# Shaping a helical minibinder against a Burkholderiaceae transcriptional regulator

This site asks a binder to handle two kinds of chemistry side by side. The target, a transcriptional regulator from Burkholderiaceae (possibly a single domain of it), presents a largely nonpolar helical face next to an acidic loop and a proline-rich segment. A binder has to cover the hydrocarbon while leaving the nearby carboxylates with either water or a polar partner.

Target sequence: MDKTSISAVSRACEIVGGKSALARAVGVKPATVAQWCTGERPVPPSKCIGIEKATKRSVRVEQILPELDWGFIRGSVKAIAEAV

Starting binder, 70 residues: SFREEARALAEEHGIDLKLALNLAVLREIAKGIPGVREAVRRDVRRLARKHGKSPEQAELIIRAVEREIQ

Computed backbone of the complex, before any changes:
């Protein structure tokens, strides 16, 4: 459940150099990342791709939210971005 | 949460939770983005087909997803 996301985001923070560094990389406030690390706030599916990119795929979206079909979701995000 | 929304979708429309989870996420990504309605329909059709739904079932799912986006 949320424990998987907490572990993955905490590892992402360590990889990029801290909560503030991850926050800058994905465009959120450091407080938001702290809330992800405590489980107070769930990681939005839309931010998982940015976390993966920031860690150079050391933390993958499947490790953050493993229940989702990320092959489909990446395609949908790309198609939606191209439509705007 | 998207998990709660997925559970509600699965119960209301008689679809499996795995399909419902991905539909809830798609809806959330598309929410508040103008002009993506057709892209969303296409993706819902593709996802429904991947999960073994008939074209008729896929259209019902599209209507349910669009109601929640509007």
């Amino acid at each position: 459940m949320d424990k998987t996301s907490i572990s993955a985001v905490s590892r992402a923070c360590e990889i990029v150099g801290g909560k503030s560094a991850l926050a800058r990389a994905v465009g959120v406030k450091p407080a938001t990342v702290a809330q992800w690390c405590t489980g107070e706030r769930p990681v939005p599916p839309s931010k998982c791709i940015g976390i993966e990119k920031a860690t150079k795929r050391s933390v993958r979206v499947e490790q953050i939210l493993p229940e989702l079909d990320w092959g489909f979701i990446r395609g949908s995000v790309k198609a939606i971005a191209e439509a705007v | 949460s998207f998990r709660e929304e997925a559970r509600a979708l699965a119960e209301e429309h008689g679809i499996d939770l795995k399909l419902a989870l991905n539909l809830a996420v798609l809806r959330e990504i598309a929410k508040g983005i103008p002009g993506v309605r057709e892209a969303v329909r296409r993706d819902v059709r593709r996802l429904a087909r991947k999960h073994g739904k008939s074209p008729e079932q896929a259209e019902l799912i599209i209507r349910a997803v669009e109601r929640e986006i509007q």

At the outset, the binder's first helix places F2 against target P45 and L65, and pairs R3 with target D2 and E67. Its second helix runs across the middle of the site, with N22 hydrogen bonded to the backbone of target D69. A loop then reaches target I80 and V84, and the third helix lies against target F72 and S76.

None of these binders has been made or assayed, so all structures and binding effects are predictions. Each variant is built on the current lead, meaning the best design so far, and compared with it.

## 1. R3K

R3K leaves predicted binding essentially unchanged. In the binder's first helix, arginine forms salt bridges with target D2 and E67, and lysine keeps the same partners. A positive charge on a long, flexible side chain seems sufficient here, with no special need for the guanidinium group. The starting design remains the current lead.

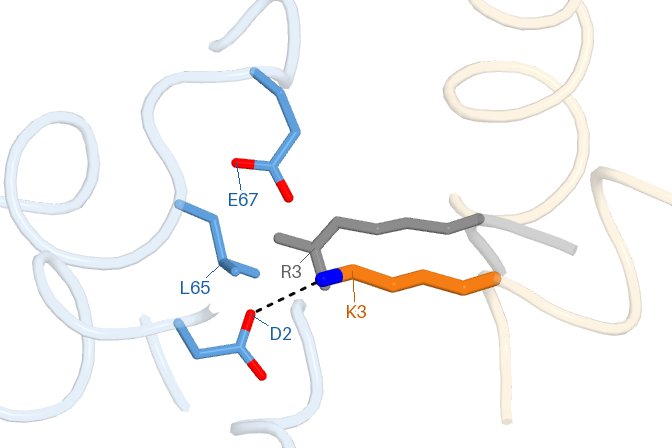
R3K beside target D2, L65 and E67, with the old side chain in gray, the new one in orange and target residues in blue. Throughout, dashed lines are the polar contacts of just the one model drawn; some don't hold up in repeat predictions, and the text doesn't count them.

## 2. K18D

By the model, K18D is about as likely to bind as the current lead. Neither lysine nor aspartate at this second-helix position makes a lasting contact with the target. Binder R3 loses its salt bridge to target D2 at no evident cost, which suggests that this particular pairing is dispensable. The mutation is not kept.

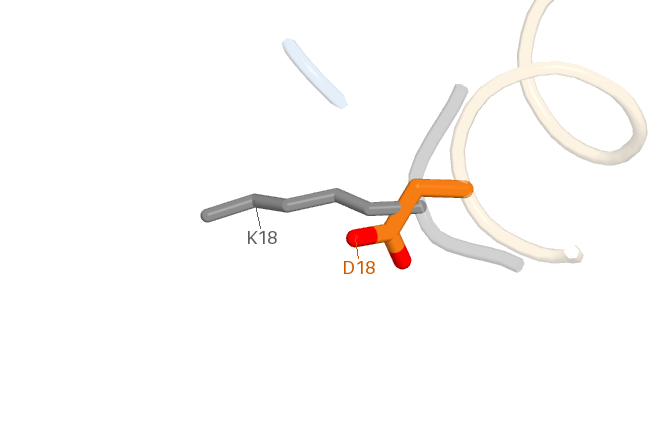
K18D on the binder, with no target residue near enough to be drawn.

## 3. F2Y

F2Y is expected to enhance affinity, and it becomes the current lead. Phenylalanine in the first helix rests on target P45 and L65. Tyrosine retains the P45 contact and, in place of the L65 contact, hydrogen bonds to target E67. The likely advantage is that tyrosine suits a boundary between chemistries, offering a ring to the proline and a hydroxyl to the acidic loop.

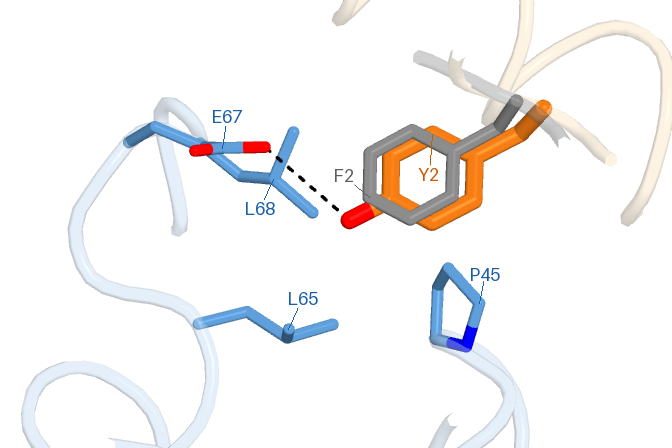
F2Y among target P45, L65, E67 and L68.

## 4. N22Q

With N22Q, the predicted stability of the complex holds steady. Asparagine in the second helix lies against target D69 and hydrogen bonds to its backbone, and glutamine does the same. The amide apparently finds its partner despite the extra methylene, but gains nothing from the added reach. N22 stays.

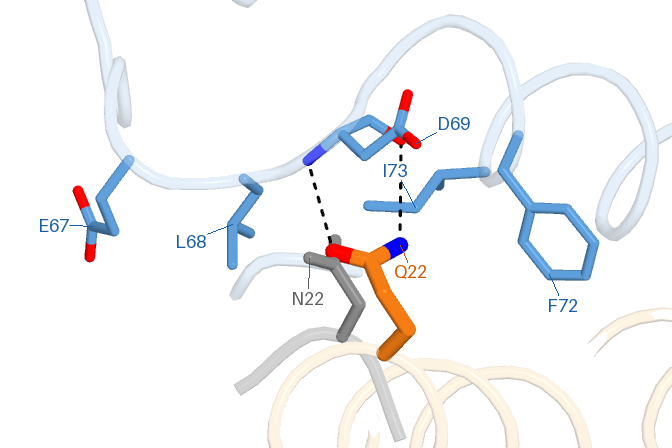
N22Q with target E67, L68, D69, F72 and I73.

## 5. R3F

R3F is a much poorer predicted binder and is dropped. Phenylalanine cannot reproduce the arginine's salt bridges to target D2 and E67, and the model gives no reliable placement from which to read new contacts. Since lysine is tolerated, losing the positive charge beside these acids is a plausible cause.

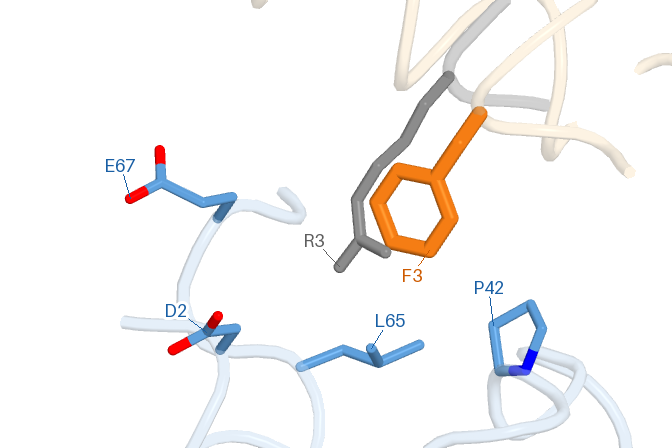
R3F near target D2, P42, L65 and E67.

## 6. V25A

V25A is predicted to stabilize the complex, so the current lead now carries F2Y+V25A. Valine in the second helix touches target P45, L68 and I73, whereas alanine reaches only P45 and L68. The gains appear nearby: binder N22 now contacts target L68, and binder E28 hydrogen bonds to the side chain and backbone of target S46. A smaller residue may let the helix settle more closely, giving up some of its own packing so that its neighbors fit better.

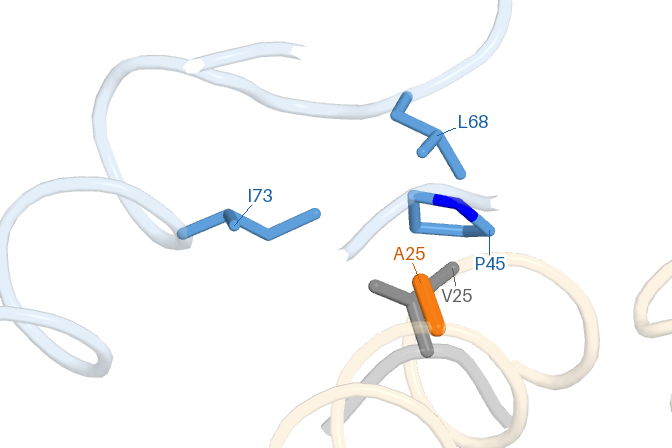
V25A facing target P45, L68 and I73.

## 7. D43L

A large gain in affinity is expected from D43L, making F2Y+V25A+D43L the current lead. Aspartate in the third helix sits against target F72 and S76, with a hydrogen bond to the serine. Leucine gives up that bond, still touches these residues and extends to target A79 and I80. Meanwhile, binder V40 loses contact with target I80, and binder R46 with target F72.

Stripping water from a carboxylate is costly, and a bond to serine may not repay that cost on such a nonpolar face. An aliphatic side chain would avoid the penalty.

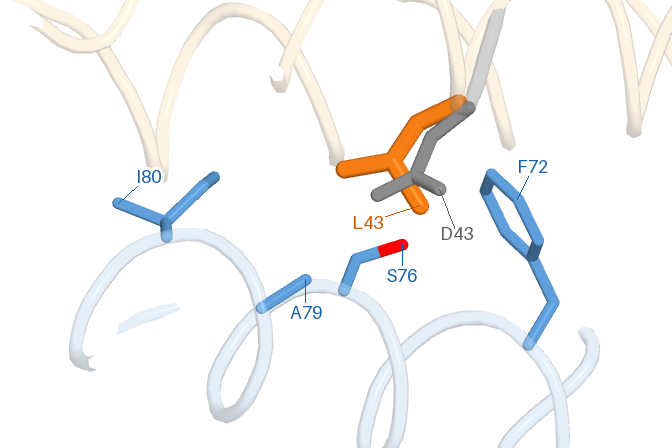
D43L against target F72, S76, A79 and I80.

## 8. E28W

E28W is predicted to destabilize the complex severely and is not kept. Glutamate in the second helix nestles against target P45 and S46, hydrogen bonding to the serine's side chain and backbone. Tryptophan finds no persistent contact, and binder I29 also loses target P45. This spot appears to need a hydrogen bond acceptor, a role that an indole cannot take over from a carboxylate.

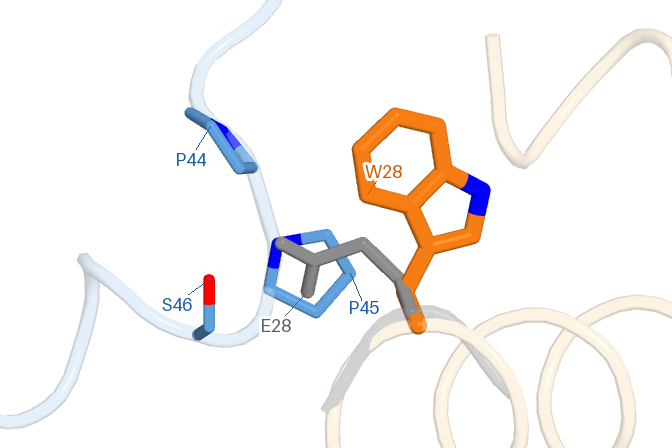
E28W next to target P44, P45 and S46.

## 9. L43F

By the model, L43F is far less likely to bind, so leucine stays. Phenylalanine touches the same target residues, F72, S76, A79 and I80, while binder A39 and R46 gain contacts with target I80 and F72, respectively. Farther away, however, binder L21 loses target E67, and binder E28 loses its bond to the backbone of target S46. The rigid ring may fit locally only by disturbing the second helix.

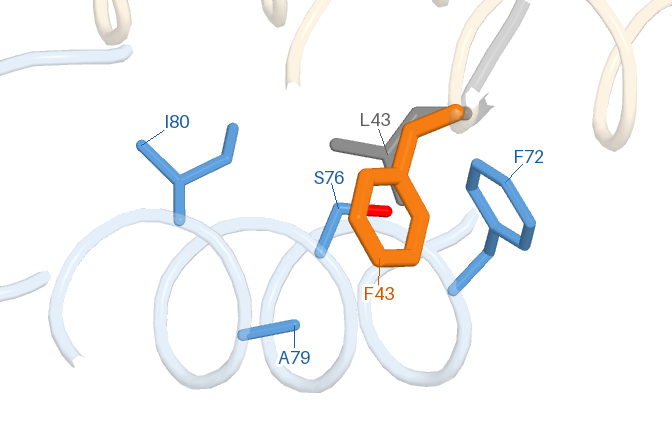
L43F alongside target F72, S76, A79 and I80.

## 10. L43Y

L43Y is expected to reduce affinity sharply and is set aside. Tyrosine keeps leucine's contacts with target S76, A79 and I80 but loses F72. The bond from binder E28 to the backbone of target S46 disappears again. Seeing this with either aromatic residue supports the idea that a ring is too bulky here for the rest of the binder to stay seated.

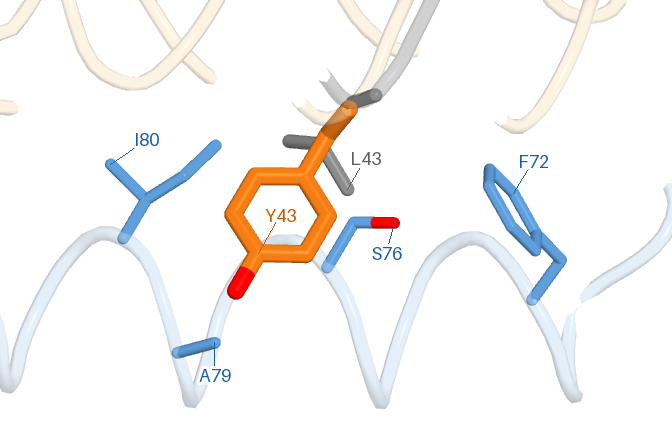
L43Y with target F72, S76, A79 and I80 around it.

## 11. S1F

S1F makes a much poorer predicted binder, and the current lead stands. The binder's N-terminal serine touches target P42. Phenylalanine touches target R41 as well, while binder R3 loses its salt bridge to target D2. That same bridge is lost harmlessly in K18D, so the contacts do not explain a decline this large.

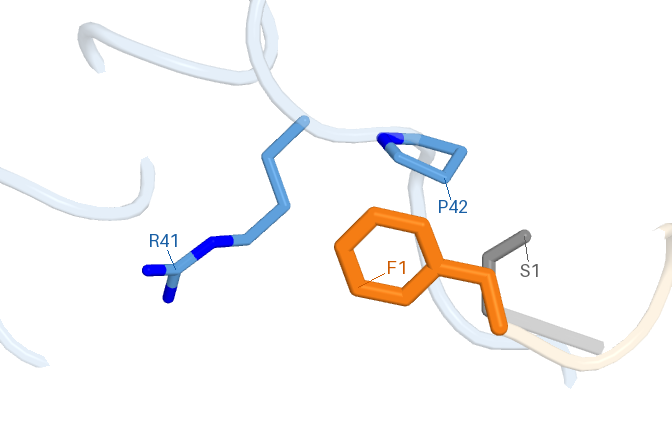
S1F beside target R41 and P42.

## 12. N22W

The model predicts that N22W greatly destabilizes the complex, so asparagine is retained. In the current lead it fits against target L68 and D69 and bonds to the D69 backbone. The tryptophan variant has no trustworthy bound arrangement. Given that glutamine is accepted, the likely problem is exchanging a slim amide for a large ring so close to the target's main chain.

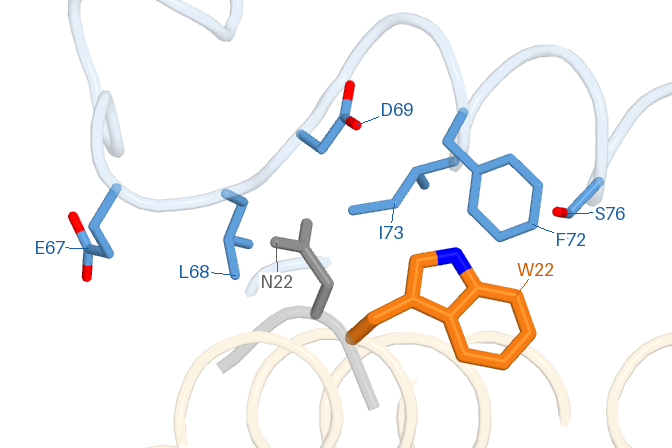
N22W amid target E67, L68, D69, F72, I73 and S76.

## 13. G35W

G35W is far less likely to bind, according to the model, and is discarded. Glycine in the loop after the binder's second helix only grazes target A83, and the contacts of tryptophan cannot be assigned with confidence. Glycine permits backbone angles that other residues resist, so the mutation may distort the turn, though this is conjecture.

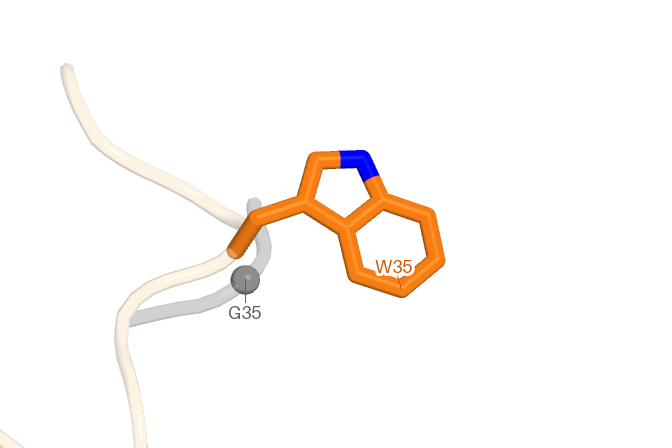
G35W on the binder, with no target residue within drawing distance.

## 14. L26Y

A steep loss of affinity is expected for L26Y, leaving the current lead in place. Leucine in the second helix leans on target F72, which binder L43 and L47 also contact. With tyrosine, the modelled docking is too uncertain to interpret. One possibility is that this shared nonpolar space has little room for a longer, rigid side chain ending in a hydroxyl.

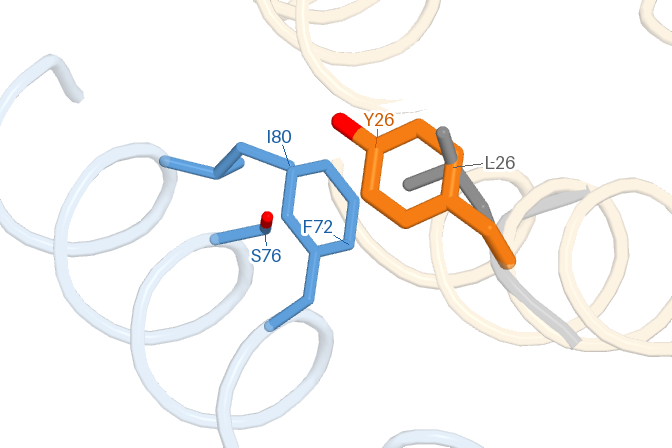
L26Y near target F72, S76 and I80.

## 15. Y2P

Y2P is a poorer predicted binder, so tyrosine stays. In the current lead, it covers target P45, L65 and L68 and hydrogen bonds to E67, whereas proline merely brushes target P42. Binder N22 also stops packing against target D69, and binder I29 against target P45. Proline presumably lacks the reach to fill the space that an aromatic ring occupies, and it has no hydroxyl to offer.

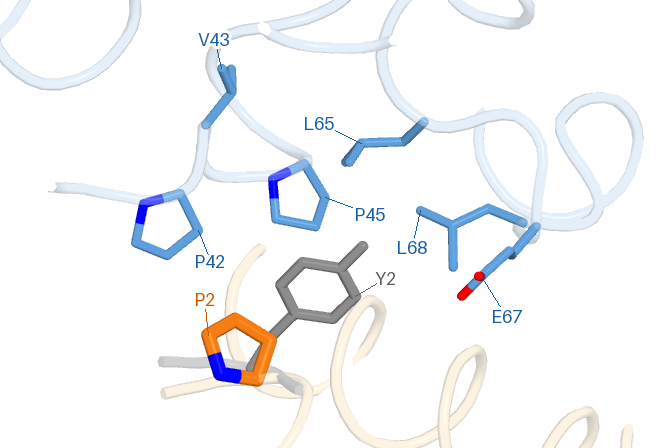
Y2P with target P42, V43, P45, L65, E67 and L68.

## 16. R3Y

R3Y is expected to reduce affinity and is not carried forward. The salt bridges to target D2 and E67 give way to packing against target P42 and E67. Elsewhere, binder E28 picks up target P44, and binder N22 loses its packing against target D69. Together with the lysine and phenylalanine variants, this suggests that an aromatic surface cannot substitute for positive charge here.

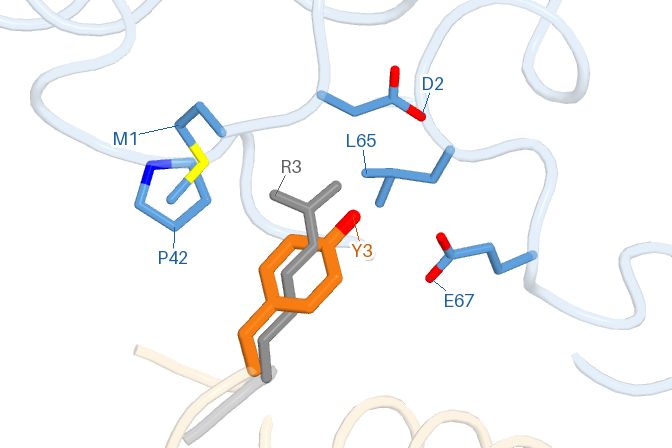
R3Y among target M1, D2, P42, L65 and E67.

## 17. V36L

V36L is predicted to destabilize the complex substantially, and valine is kept. Either side chain at this loop position contacts target I80. With leucine, however, binder L43 loses target A79, and binder E28 loses its bond to the backbone of target S46. As with the aromatics at position 43, extra bulk near target I80 may shift the binder enough to affect the other end of the interface.

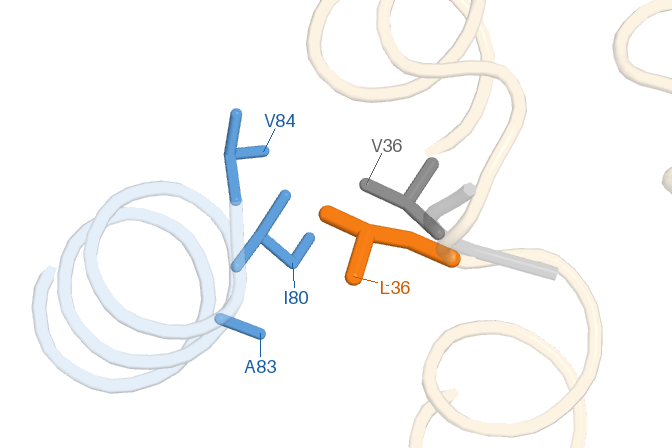
V36L next to target I80, A83 and V84.

## 18. P34F

By the model, P34F makes binding far less likely, and it is dropped. This loop proline has only a glancing contact with target V84, and no dependable bound structure emerges with phenylalanine. The contacts therefore explain little. Proline's restricted backbone may help shape the loop that presents binder I33 and V36 to target I80.

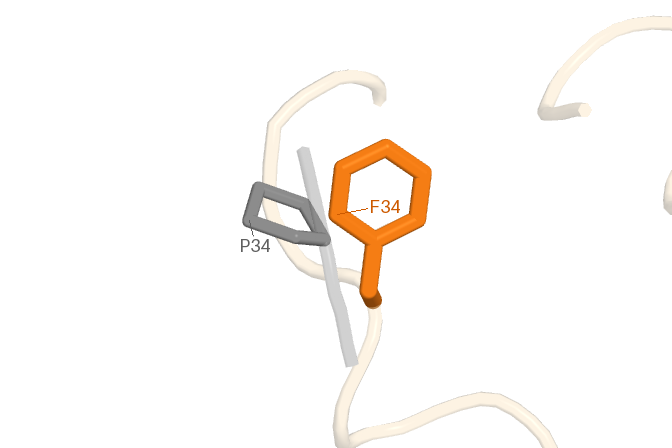
P34F on the binder, with no target residue close enough to appear.

## 19. L43V

L43V is about as good a predicted binder as the current lead, which keeps its leucine. Valine touches only target S76, giving up F72, A79 and I80. Its neighbors may compensate: binder A39 and V40 now meet target I80 and binder R46 meets target F72, although binder I33 loses target I80.

This refines the reading of D43L. Leucine's longer reach seems not to be essential, and the predicted benefit more probably comes from replacing a carboxylate with a modestly sized aliphatic group.

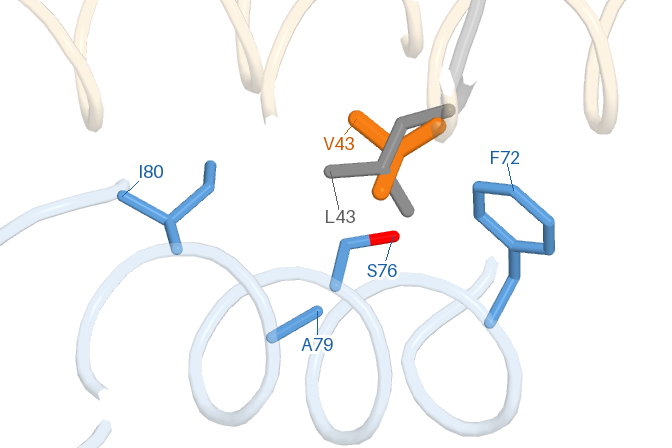
L43V facing target F72, S76, A79 and I80.

## The final design

The best design overall is F2Y+V25A+D43L. It is a far better predicted binder than the starting design, and its interface is modelled with confidence.

Final sequence: SYREEARALAEEHGIDLKLALNLAALREIAKGIPGVREAVRRLVRRLARKHGKSPEQAELIIRAVEREIQ

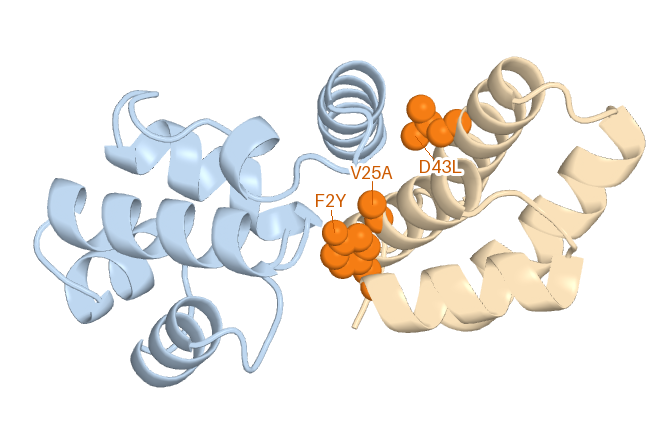
The whole final complex, with the target in pale blue, the binder in pale orange and the side chains changed by F2Y+V25A+D43L as orange spheres.

## What this target wants from a binder

At the target's acidic loop, the predictions favor specific polar partners. Binder position 2 does best with tyrosine, which covers target P45, L65 and L68 while bonding to E67. Position 3 calls for arginine or lysine near target E67, and position 22 for asparagine or glutamine to meet the backbone of target D69. Binder K50 also pairs with target D69, although no variant tests it.

Around target P45 and S46, the favored combination is a small alanine at binder position 25 and glutamate at position 28. Along the target helix from F72 to I80, the predictions prefer compact aliphatic residues on the binder: leucine at 26, valine at 36, and leucine or valine at 43. Binder I29, I33 and L47 complete that nonpolar surface, but alternatives to them are unexplored.

The predictions argue against aspartate at binder position 43, against removing the ring at 2 or the charge at 3, and against bulky replacements for S1, P34 or G35. Every aromatic residue introduced at a previously nonaromatic position lowers predicted binding, even where it touches as much of the target as before. What they favor is a side chain that matches the local chemistry and is small enough to let its neighbors keep their hold on the target.